User: The target is translation initiation factor IF-1.

Target sequence: MPEQREKKKKDESDSVRAEGVVEEALPNTTFRVKLDTGHDILAYISGKMRIHYIRILPGDRVVLEISPYDTSRGRIVYRR

Starting nanobody, numbered sequentially along the chain: EVQLVESGGGLVQPGRSLTLSCAASGFTFRRNVMGWYRQAPGKQRELVALIGNGLIYYADSVKGRFTISRDNAKNSIYLQMNSLRPEDTALYYCAKLPDFSPTNAGNPETYWGQGTQVTVSS

Modelled complex:
Amino acid sequence: MPEQREKKKKDESDSVRAEGVVEEALPNTTFRVKLDTGHDILAYISGKMRIHYIRILPGDRVVLEISPYDTSRGRIVYRR
Amino acid sequence: EVQLVESGGGLVQPGRSLTLSCAASGFTFRRNVMGWYRQAPGKQRELVALIGNGLIYYADSVKGRFTISRDNAKNSIYLQMNSLRPEDTALYYCAKLPDFSPTNAGNPETYWGQGTQVTVSS
Repeated sequence: MPEQREKKKKDESDSVRAEGVVEEALPNTTFRVKLDTGHDILAYISGKMRIHYIRILPGDRVVLEISPYDTSRGRIVYRR
Repeated sequence: EVQLVESGGGLVQPGRSLTLSCAASGFTFRRNVMGWYRQAPGKQRELVALIGNGLIYYADSVKGRFTISRDNAKNSIYLQMNSLRPEDTALYYCAKLPDFSPTNAGNPETYWGQGTQVTVSS
């Protein structure tokens, strides 16, 4: 059903993706990331990455998901 | 089919204002990053502004003068252009973008409208 698919997609994908480079590792598995737009954002790793012990280091290129409900923070979902 | 239709361009004097509109169809509008690009004669297409879901970015050359907005009920984005300068003269394109990145002009997932001409001259 197109309407159900659209509604389901909205619920699962309201966030937008952005890319940037990690500038600094911070306490509690958080990071300062400079987005390709030039702005800094506070980032945290996804639970999936934490469970798999993915390390994020300064200089790494990362993909963030940024929720419209809290654009001051981004969730790291992929390390390039 | 993705369709993007720009309107609102024209000839205006320096210092004046103009509002561009872009009507979109053929995709789930509210979830997509949209943007305005422009191309002056002899130059490459350049980013003007991006709008995502709660995120906005402006090129430095237009900050403080231009305002991007979106109306999800009308599947439309807008560009309010104030304090226009001759350097703003260009063909302005609406774009549907795969992510909130300033580097999507060459991305094959980017879709473009036909463009609307803005000319700023005495």

Model: Every structure and outcome here is a computed prediction, and none has been confirmed by experiment.

User: What does L to F at position 55 of the binder do?

Model: The variant ranks lower, so the starting design remains the incumbent. L55, in CDR2, rests against the target's V16, I66 and T71, a largely nonpolar patch. With F55, the binder cannot be placed reliably. Phenylalanine is also hydrophobic, so the trouble may be the size and flat shape of its ring.

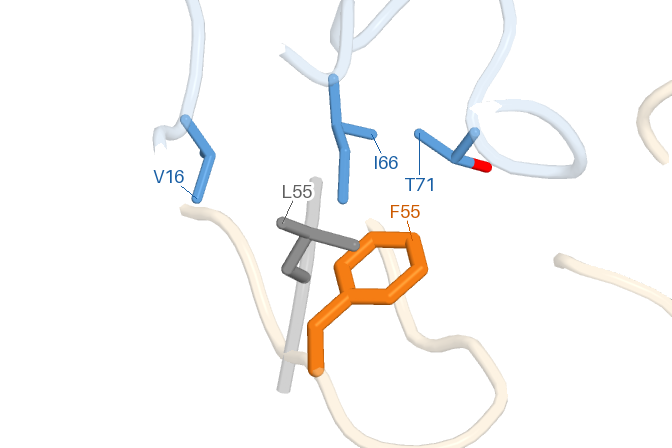
L to F at position 55, with the old side chain in gray, the new one in orange and target residues V16, I66 and T71 in blue. The close-ups each come from a single predicted structure, whose polar contacts are dashed; some don't hold up in repeat predictions, and the text doesn't count them.

User: How about P to V at position 102?

Model: The modelled interface deteriorates, and proline stays. P102, in CDR3, lies against the target's D36 and T37, while the valine variant has no dependable pose. Proline restricts the backbone and may help hold the loop in shape.

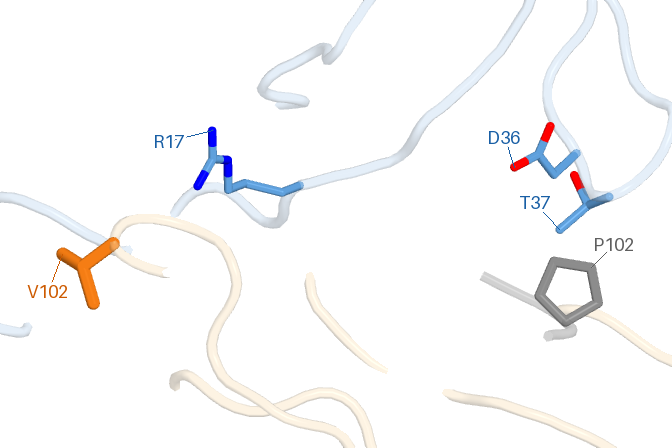
P to V at position 102, overlaid on the incumbent's pose, with target residues R17, D36 and T37.

User: And T to S at position 103?

Model: This ranks higher and becomes the incumbent. Neither side chain makes a consistent target contact from this CDR3 position, but the binder's F100 gains one with the target's H39. Removing threonine's methyl group may help indirectly, by letting the loop settle differently.

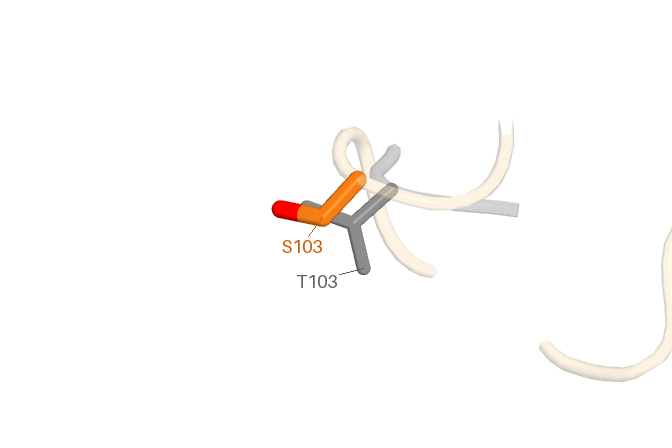
T to S at position 103, with no target residue near enough to be drawn.

User: What happens with L to V at position 55?

Model: It is computed to be strongly unfavorable and is dropped. In the incumbent, L55 meets the target's H39, I66 and T71; with valine, the binder's placement is uncertain. Since a larger ring also ranks lower, this patch seems to suit leucine's particular reach and shape.

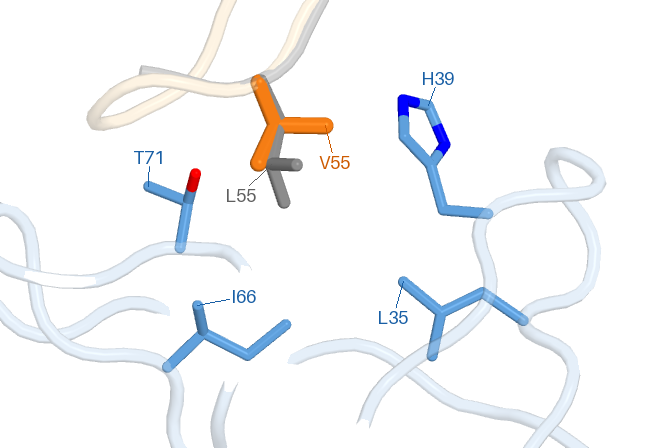
L to V at position 55, overlaid on the incumbent's pose, with target residues L35, H39, I66 and T71.

User: What about D to T at position 99?

Model: The ranking is essentially unchanged, so D99 stays. This CDR3 aspartate leans on the target's R17. Threonine keeps that contact, removes a negative charge, and touches and hydrogen-bonds to the target's E19. The binder's S101 also gains contact and a hydrogen bond with target D36, while binder F100 loses target H39. The added contacts bring no clear net benefit.

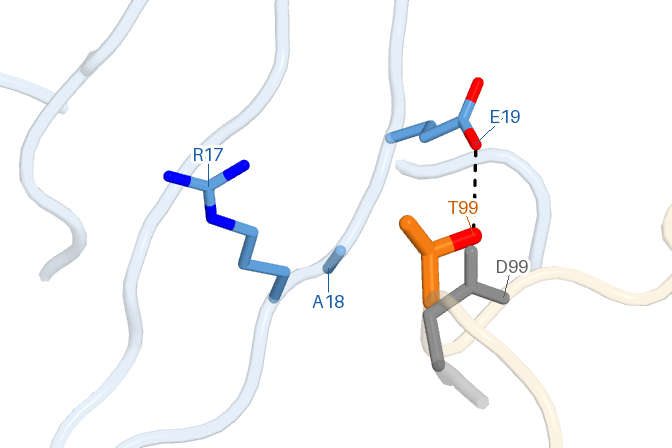
D to T at position 99, with target residues R17, A18 and E19.

User: How does N to T at position 53 fare?

Model: It ranks lower and is not kept. Both residues sit against the target's P68 from CDR2, so the contacts do not explain the difference. Threonine branches close to the backbone, which might be awkward in this loop.

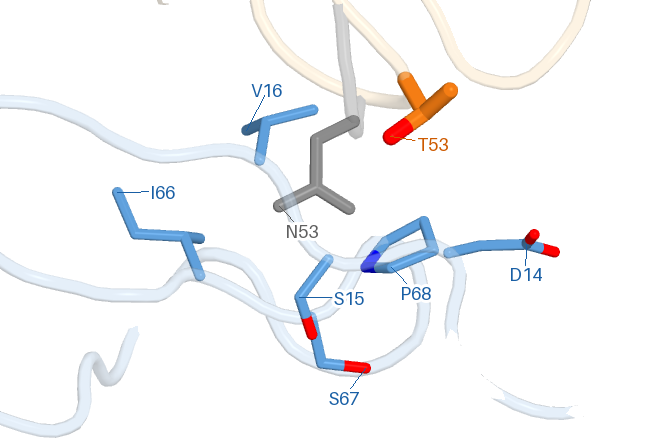
N to T at position 53, with target residues including D14, V16, I66 and P68.

User: This round combines R to L at position 31, G to T at position 54 and D to E at position 99. What happens?

Model: The modelled interface deteriorates sharply, and the incumbent stands. Beforehand, the binder's R31 in CDR1 contacts target S13, G54 in CDR2 grazes target T71, and D99 meets target R17. The variant has no trustworthy pose, and the loss cannot be assigned to one substitution.

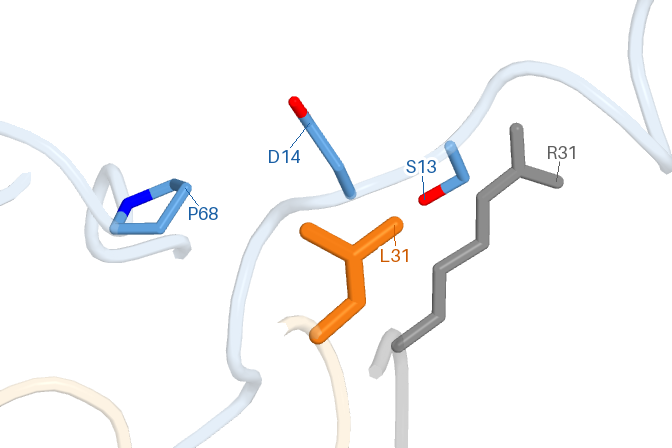
R to L at position 31, with target residues S13, D14 and P68.

User: What of L to Y at position 50, F to L at position 100 and P to Y at position 102?

Model: Together they rank far lower and are discarded. The incumbent's L50, in CDR2, brushes target T37, and its P102 contacts target D36. Its F100 forms a backbone-to-backbone hydrogen bond with the target's R17 and nestles against A18, T37 and H39. The variant cannot be positioned with confidence; altering two CDR3 contact residues at once is a plausible cause.

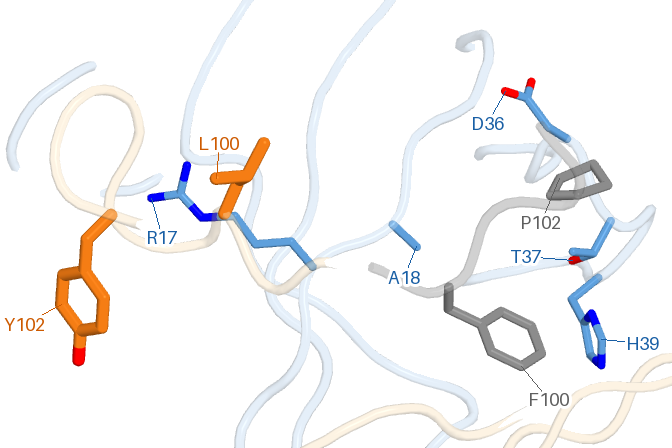
F to L at position 100 and P to Y at position 102, overlaid on the incumbent's pose, with target residues R17, A18, D36, T37 and H39.

User: What does L to F at position 55 do now that the binder carries S103?

Model: It ranks far lower, so leucine remains. L55's contacts with the target's H39, I66 and T71 give way to an uncertain pose. Phenylalanine is disfavored in both backgrounds, which supports the idea that shape matters here as well as hydrophobicity.

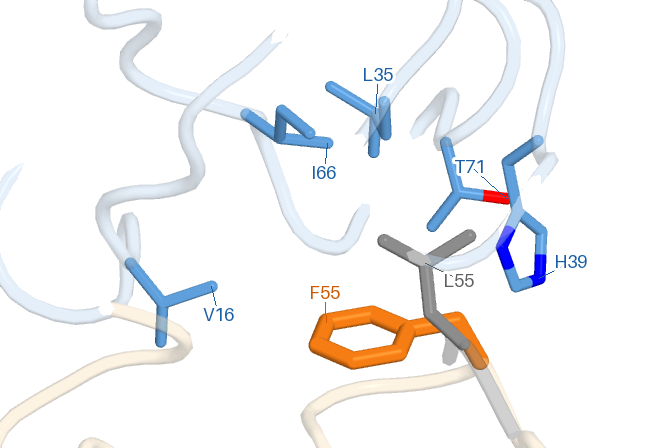
L to F at position 55, overlaid on the incumbent's pose, with target residues V16, L35, H39, I66 and T71.

User: And R to G at position 30, L to F at position 50 and I to E at position 56?

Model: That set is computed to be highly unfavorable and is left behind. In the incumbent, R30 in CDR1 forms a salt bridge with target D14, L50 skims target T37, and the backbone of I56 in CDR2 hydrogen-bonds to target H39. No reliable pose emerges for the variant. Losing the charge pair or adding an acid could each matter, but this round cannot separate the substitutions.

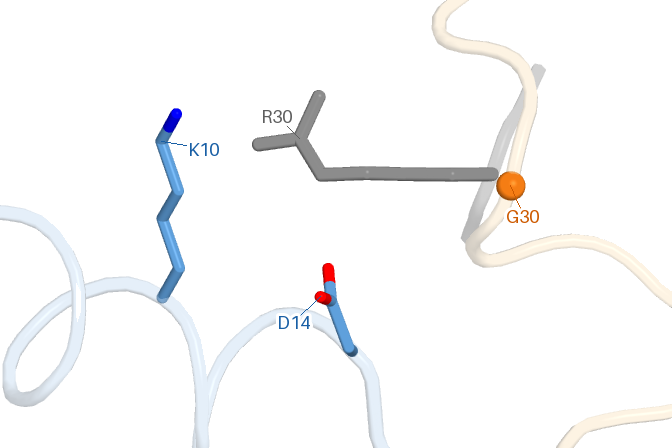
R to G at position 30, overlaid on the incumbent's pose, with target residues K10 and D14.

User: How about N to Y at position 32?

Model: The modelled interface improves, and Y32 is carried forward. N32, in CDR1, has no stable target contact, whereas tyrosine reaches the target's K10. An aromatic ring can lie along lysine's hydrocarbon stretch, which may outweigh the lost contact between binder L55 and target T71.

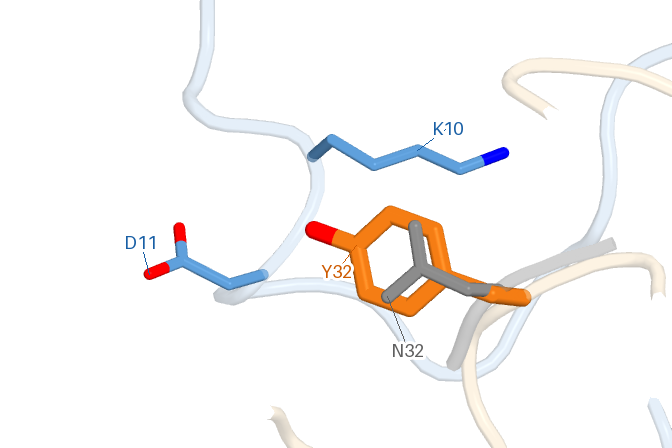
N to Y at position 32, with target residues K10 and D11.

User: What does F to H at position 100 do?

Model: It ranks much lower, and F100 stays. Phenylalanine sits against the target's A18, T37 and H39 while its backbone pairs with that of target R17. With histidine, the pose is unresolved. A smaller, more polar ring probably suits this site poorly.

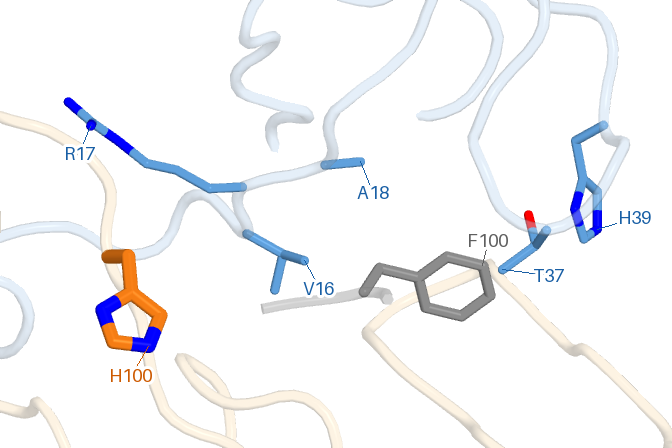
F to H at position 100, overlaid on the incumbent's pose, with target residues V16, R17, A18, T37 and H39.

User: What about R to K at position 30, N to L at position 53 and F to E at position 100?

Model: The modelled interface deteriorates greatly, so none is kept. The incumbent's R30 has its salt bridge to target D14, and its N53 hydrogen-bonds to the backbone of the target's D14 and I66 while touching V16 and P68. F100 holds the site just described. The variant has no dependable placement. Swapping that ring for a charge is a likely contributor, though it is not isolated here.

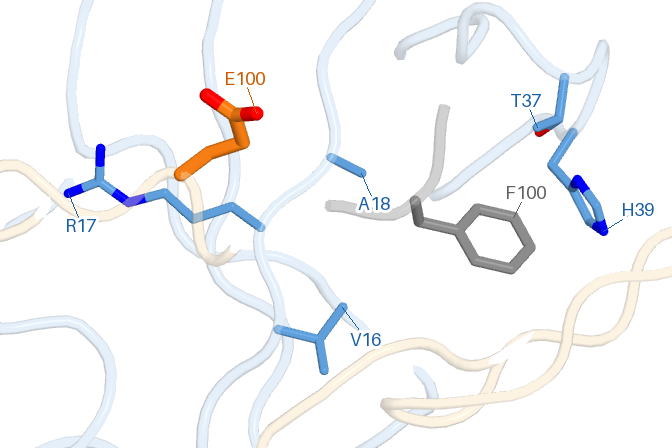
F to E at position 100, overlaid on the incumbent's pose, with target residues V16, R17, A18, T37 and H39.

User: And F to W at position 100?

Model: Tryptophan is computed to be very unfavorable, and the incumbent holds. Where F100 engages the target's R17, A18, T37 and H39, W100 leaves the binder without a clear pose. Being aromatic is apparently insufficient, and the double ring may be too bulky.

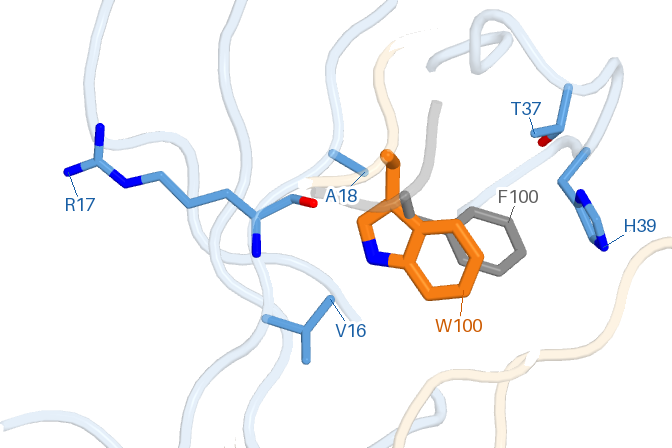
F to W at position 100, overlaid on the incumbent's pose, with target residues V16, R17, A18, T37 and H39.

User: How does F to L at position 100 fare by itself?

Model: It ranks far lower and is dropped. Leucine keeps the backbone hydrogen bond with the target's R17 and the contacts with A18 and T37, but it loses H39 and the binder shifts. Taken with histidine and tryptophan, this suggests that the site suits a nonpolar ring of phenylalanine's size.

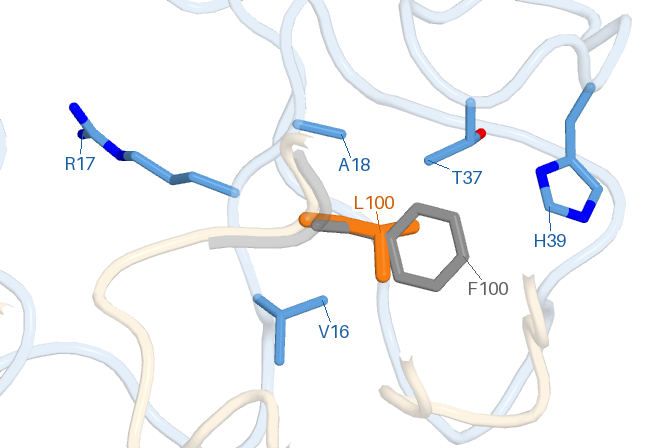
F to L at position 100, with target residues V16, R17, A18, T37 and H39.

User: What does D to T at position 99 do with the binder's Y32 in place?

Model: It ranks about level with the incumbent, which keeps D99. Threonine adds a contact with the target's E19 to the existing one with R17, and binder L55 regains target T71. However, the binder loses R31's salt bridge to target D14 and I56's backbone hydrogen bond to target H39. The gains and losses may cancel.

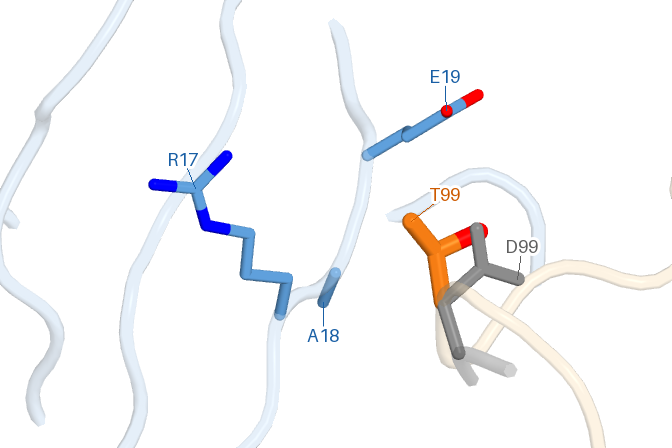
D to T at position 99, with target residues R17, A18 and E19.

User: What happens with N to G at position 53?

Model: Glycine is computed to be favorable and joins the incumbent. Asparagine's hydrogen bonds to the target backbone at D14 and I66 disappear, leaving only glancing contact with the target's D14, V16, I66, S67, P68 and T71. Binder L55 regains target T71, while binder R31 loses its salt bridge to target D14. These contacts do not account for the gain; glycine's small size or flexibility may let CDR2 seat more comfortably.

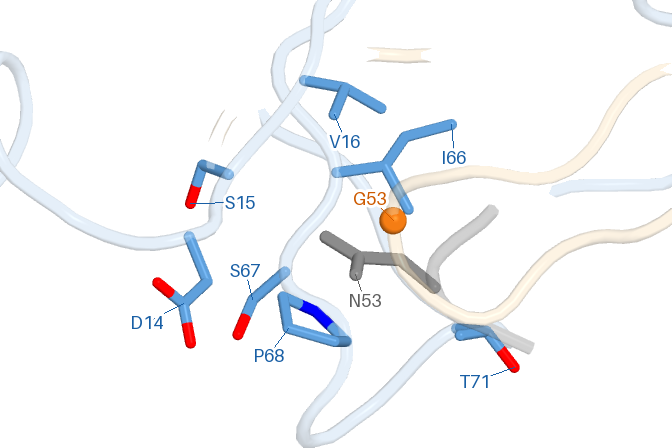
N to G at position 53, with target residues including D14, V16, I66, P68 and T71.

User: What about R to F at position 30, V to A at position 33 and D to T at position 99?

Model: The combination ranks higher, and all three are kept. In CDR1, F30 gives up arginine's salt bridge to the target's D14 and only brushes D14 and V16, while A33 touches target V16 more lightly than valine does. T99 extends aspartate's contact with the target's R17 to A18 and E19, and hydrogen-bonds to E19.

Elsewhere, the binder's L55 trades target T71 for H39, its F100 gains target A18, and its S101 gains target E19. Threonine alone makes little difference in earlier backgrounds, so the substitutions may cooperate, but none can be credited individually.

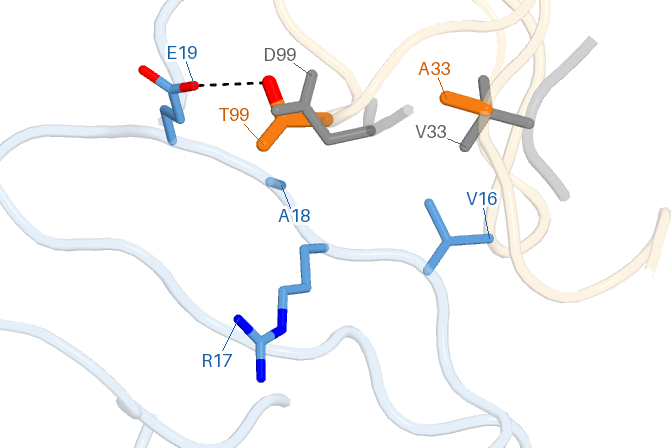
D to T at position 99 and V to A at position 33, with target residues V16, R17, A18 and E19.

User: And G to K at position 53?

Model: The modelled interface deteriorates, so glycine stays. G53 only grazes the target's V16, I66 and T71, whereas lysine hydrogen-bonds to the target's D14 backbone and presses against V16, I66 and P68. Binder R31 gains target E12 and binder L55 gains target T71, but binder S101 loses target E19. A side chain here may nudge the binder out of its preferred fit even while making contacts of its own.

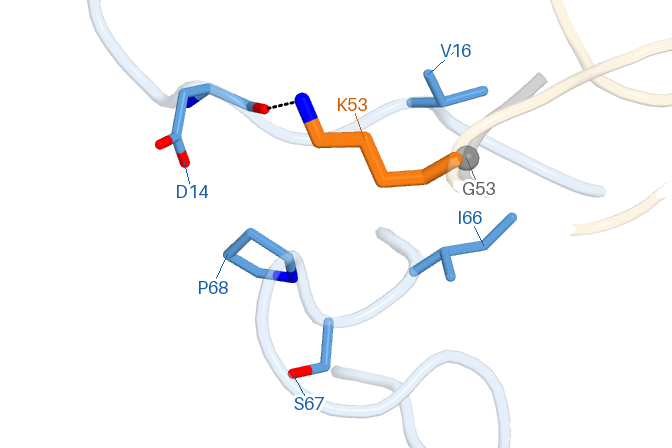
G to K at position 53, with target residues D14, V16, I66, S67 and P68.

User: Which design ranks highest overall?

Model: The incumbent, which differs from the start in carrying F30, Y32, A33, G53, T99 and S103. It ranks far higher than the starting design, and its interface is predicted with confidence.

Its sequence: EVQLVESGGGLVQPGRSLTLSCAASGFTFFRYAMGWYRQAPGKQRELVALIGGGLIYYADSVKGRFTISRDNAKNSIYLQMNSLRPEDTALYYCAKLPTFSPSNAGNPETYWGQGTQVTVSS

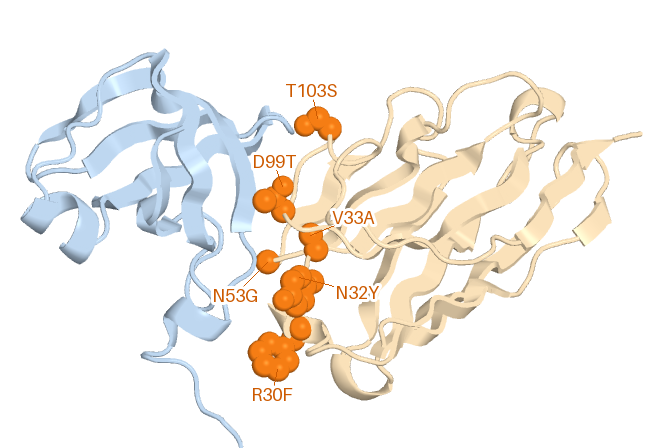
The whole final complex, with the target in pale blue, the binder in pale orange and the side chains that differ from the start as orange spheres.

User: What does this target want from a binder?

Model: The predictions favor an interface carried mainly by CDR3 and CDR2. The clearest preferences are phenylalanine at binder position 100, pairing backbones with the target's R17 and covering A18, T37 and H39, and leucine at position 55, against the target's H39 and I66.

Around them, the binder's P102 meets target D36, its Y57 meets target T37, and its I56 backbone hydrogen-bonds to target H39. The small, neutral T99 and S101 of the binder face the target's acidic E19, and its positive R31 pairs with target D14. The predictions also favor glycine at position 53, serine at 103 and tyrosine at 32, although none is a main contact in the final model. F30, A33 and T99 are favored only as a group.

Avoid histidine, tryptophan or leucine at position 100, phenylalanine or valine at 55, valine at 102, and threonine or lysine at 53. In these models, added contacts alone do not reliably raise the ranking, and the fit of the central hydrophobic side chains appears to matter more.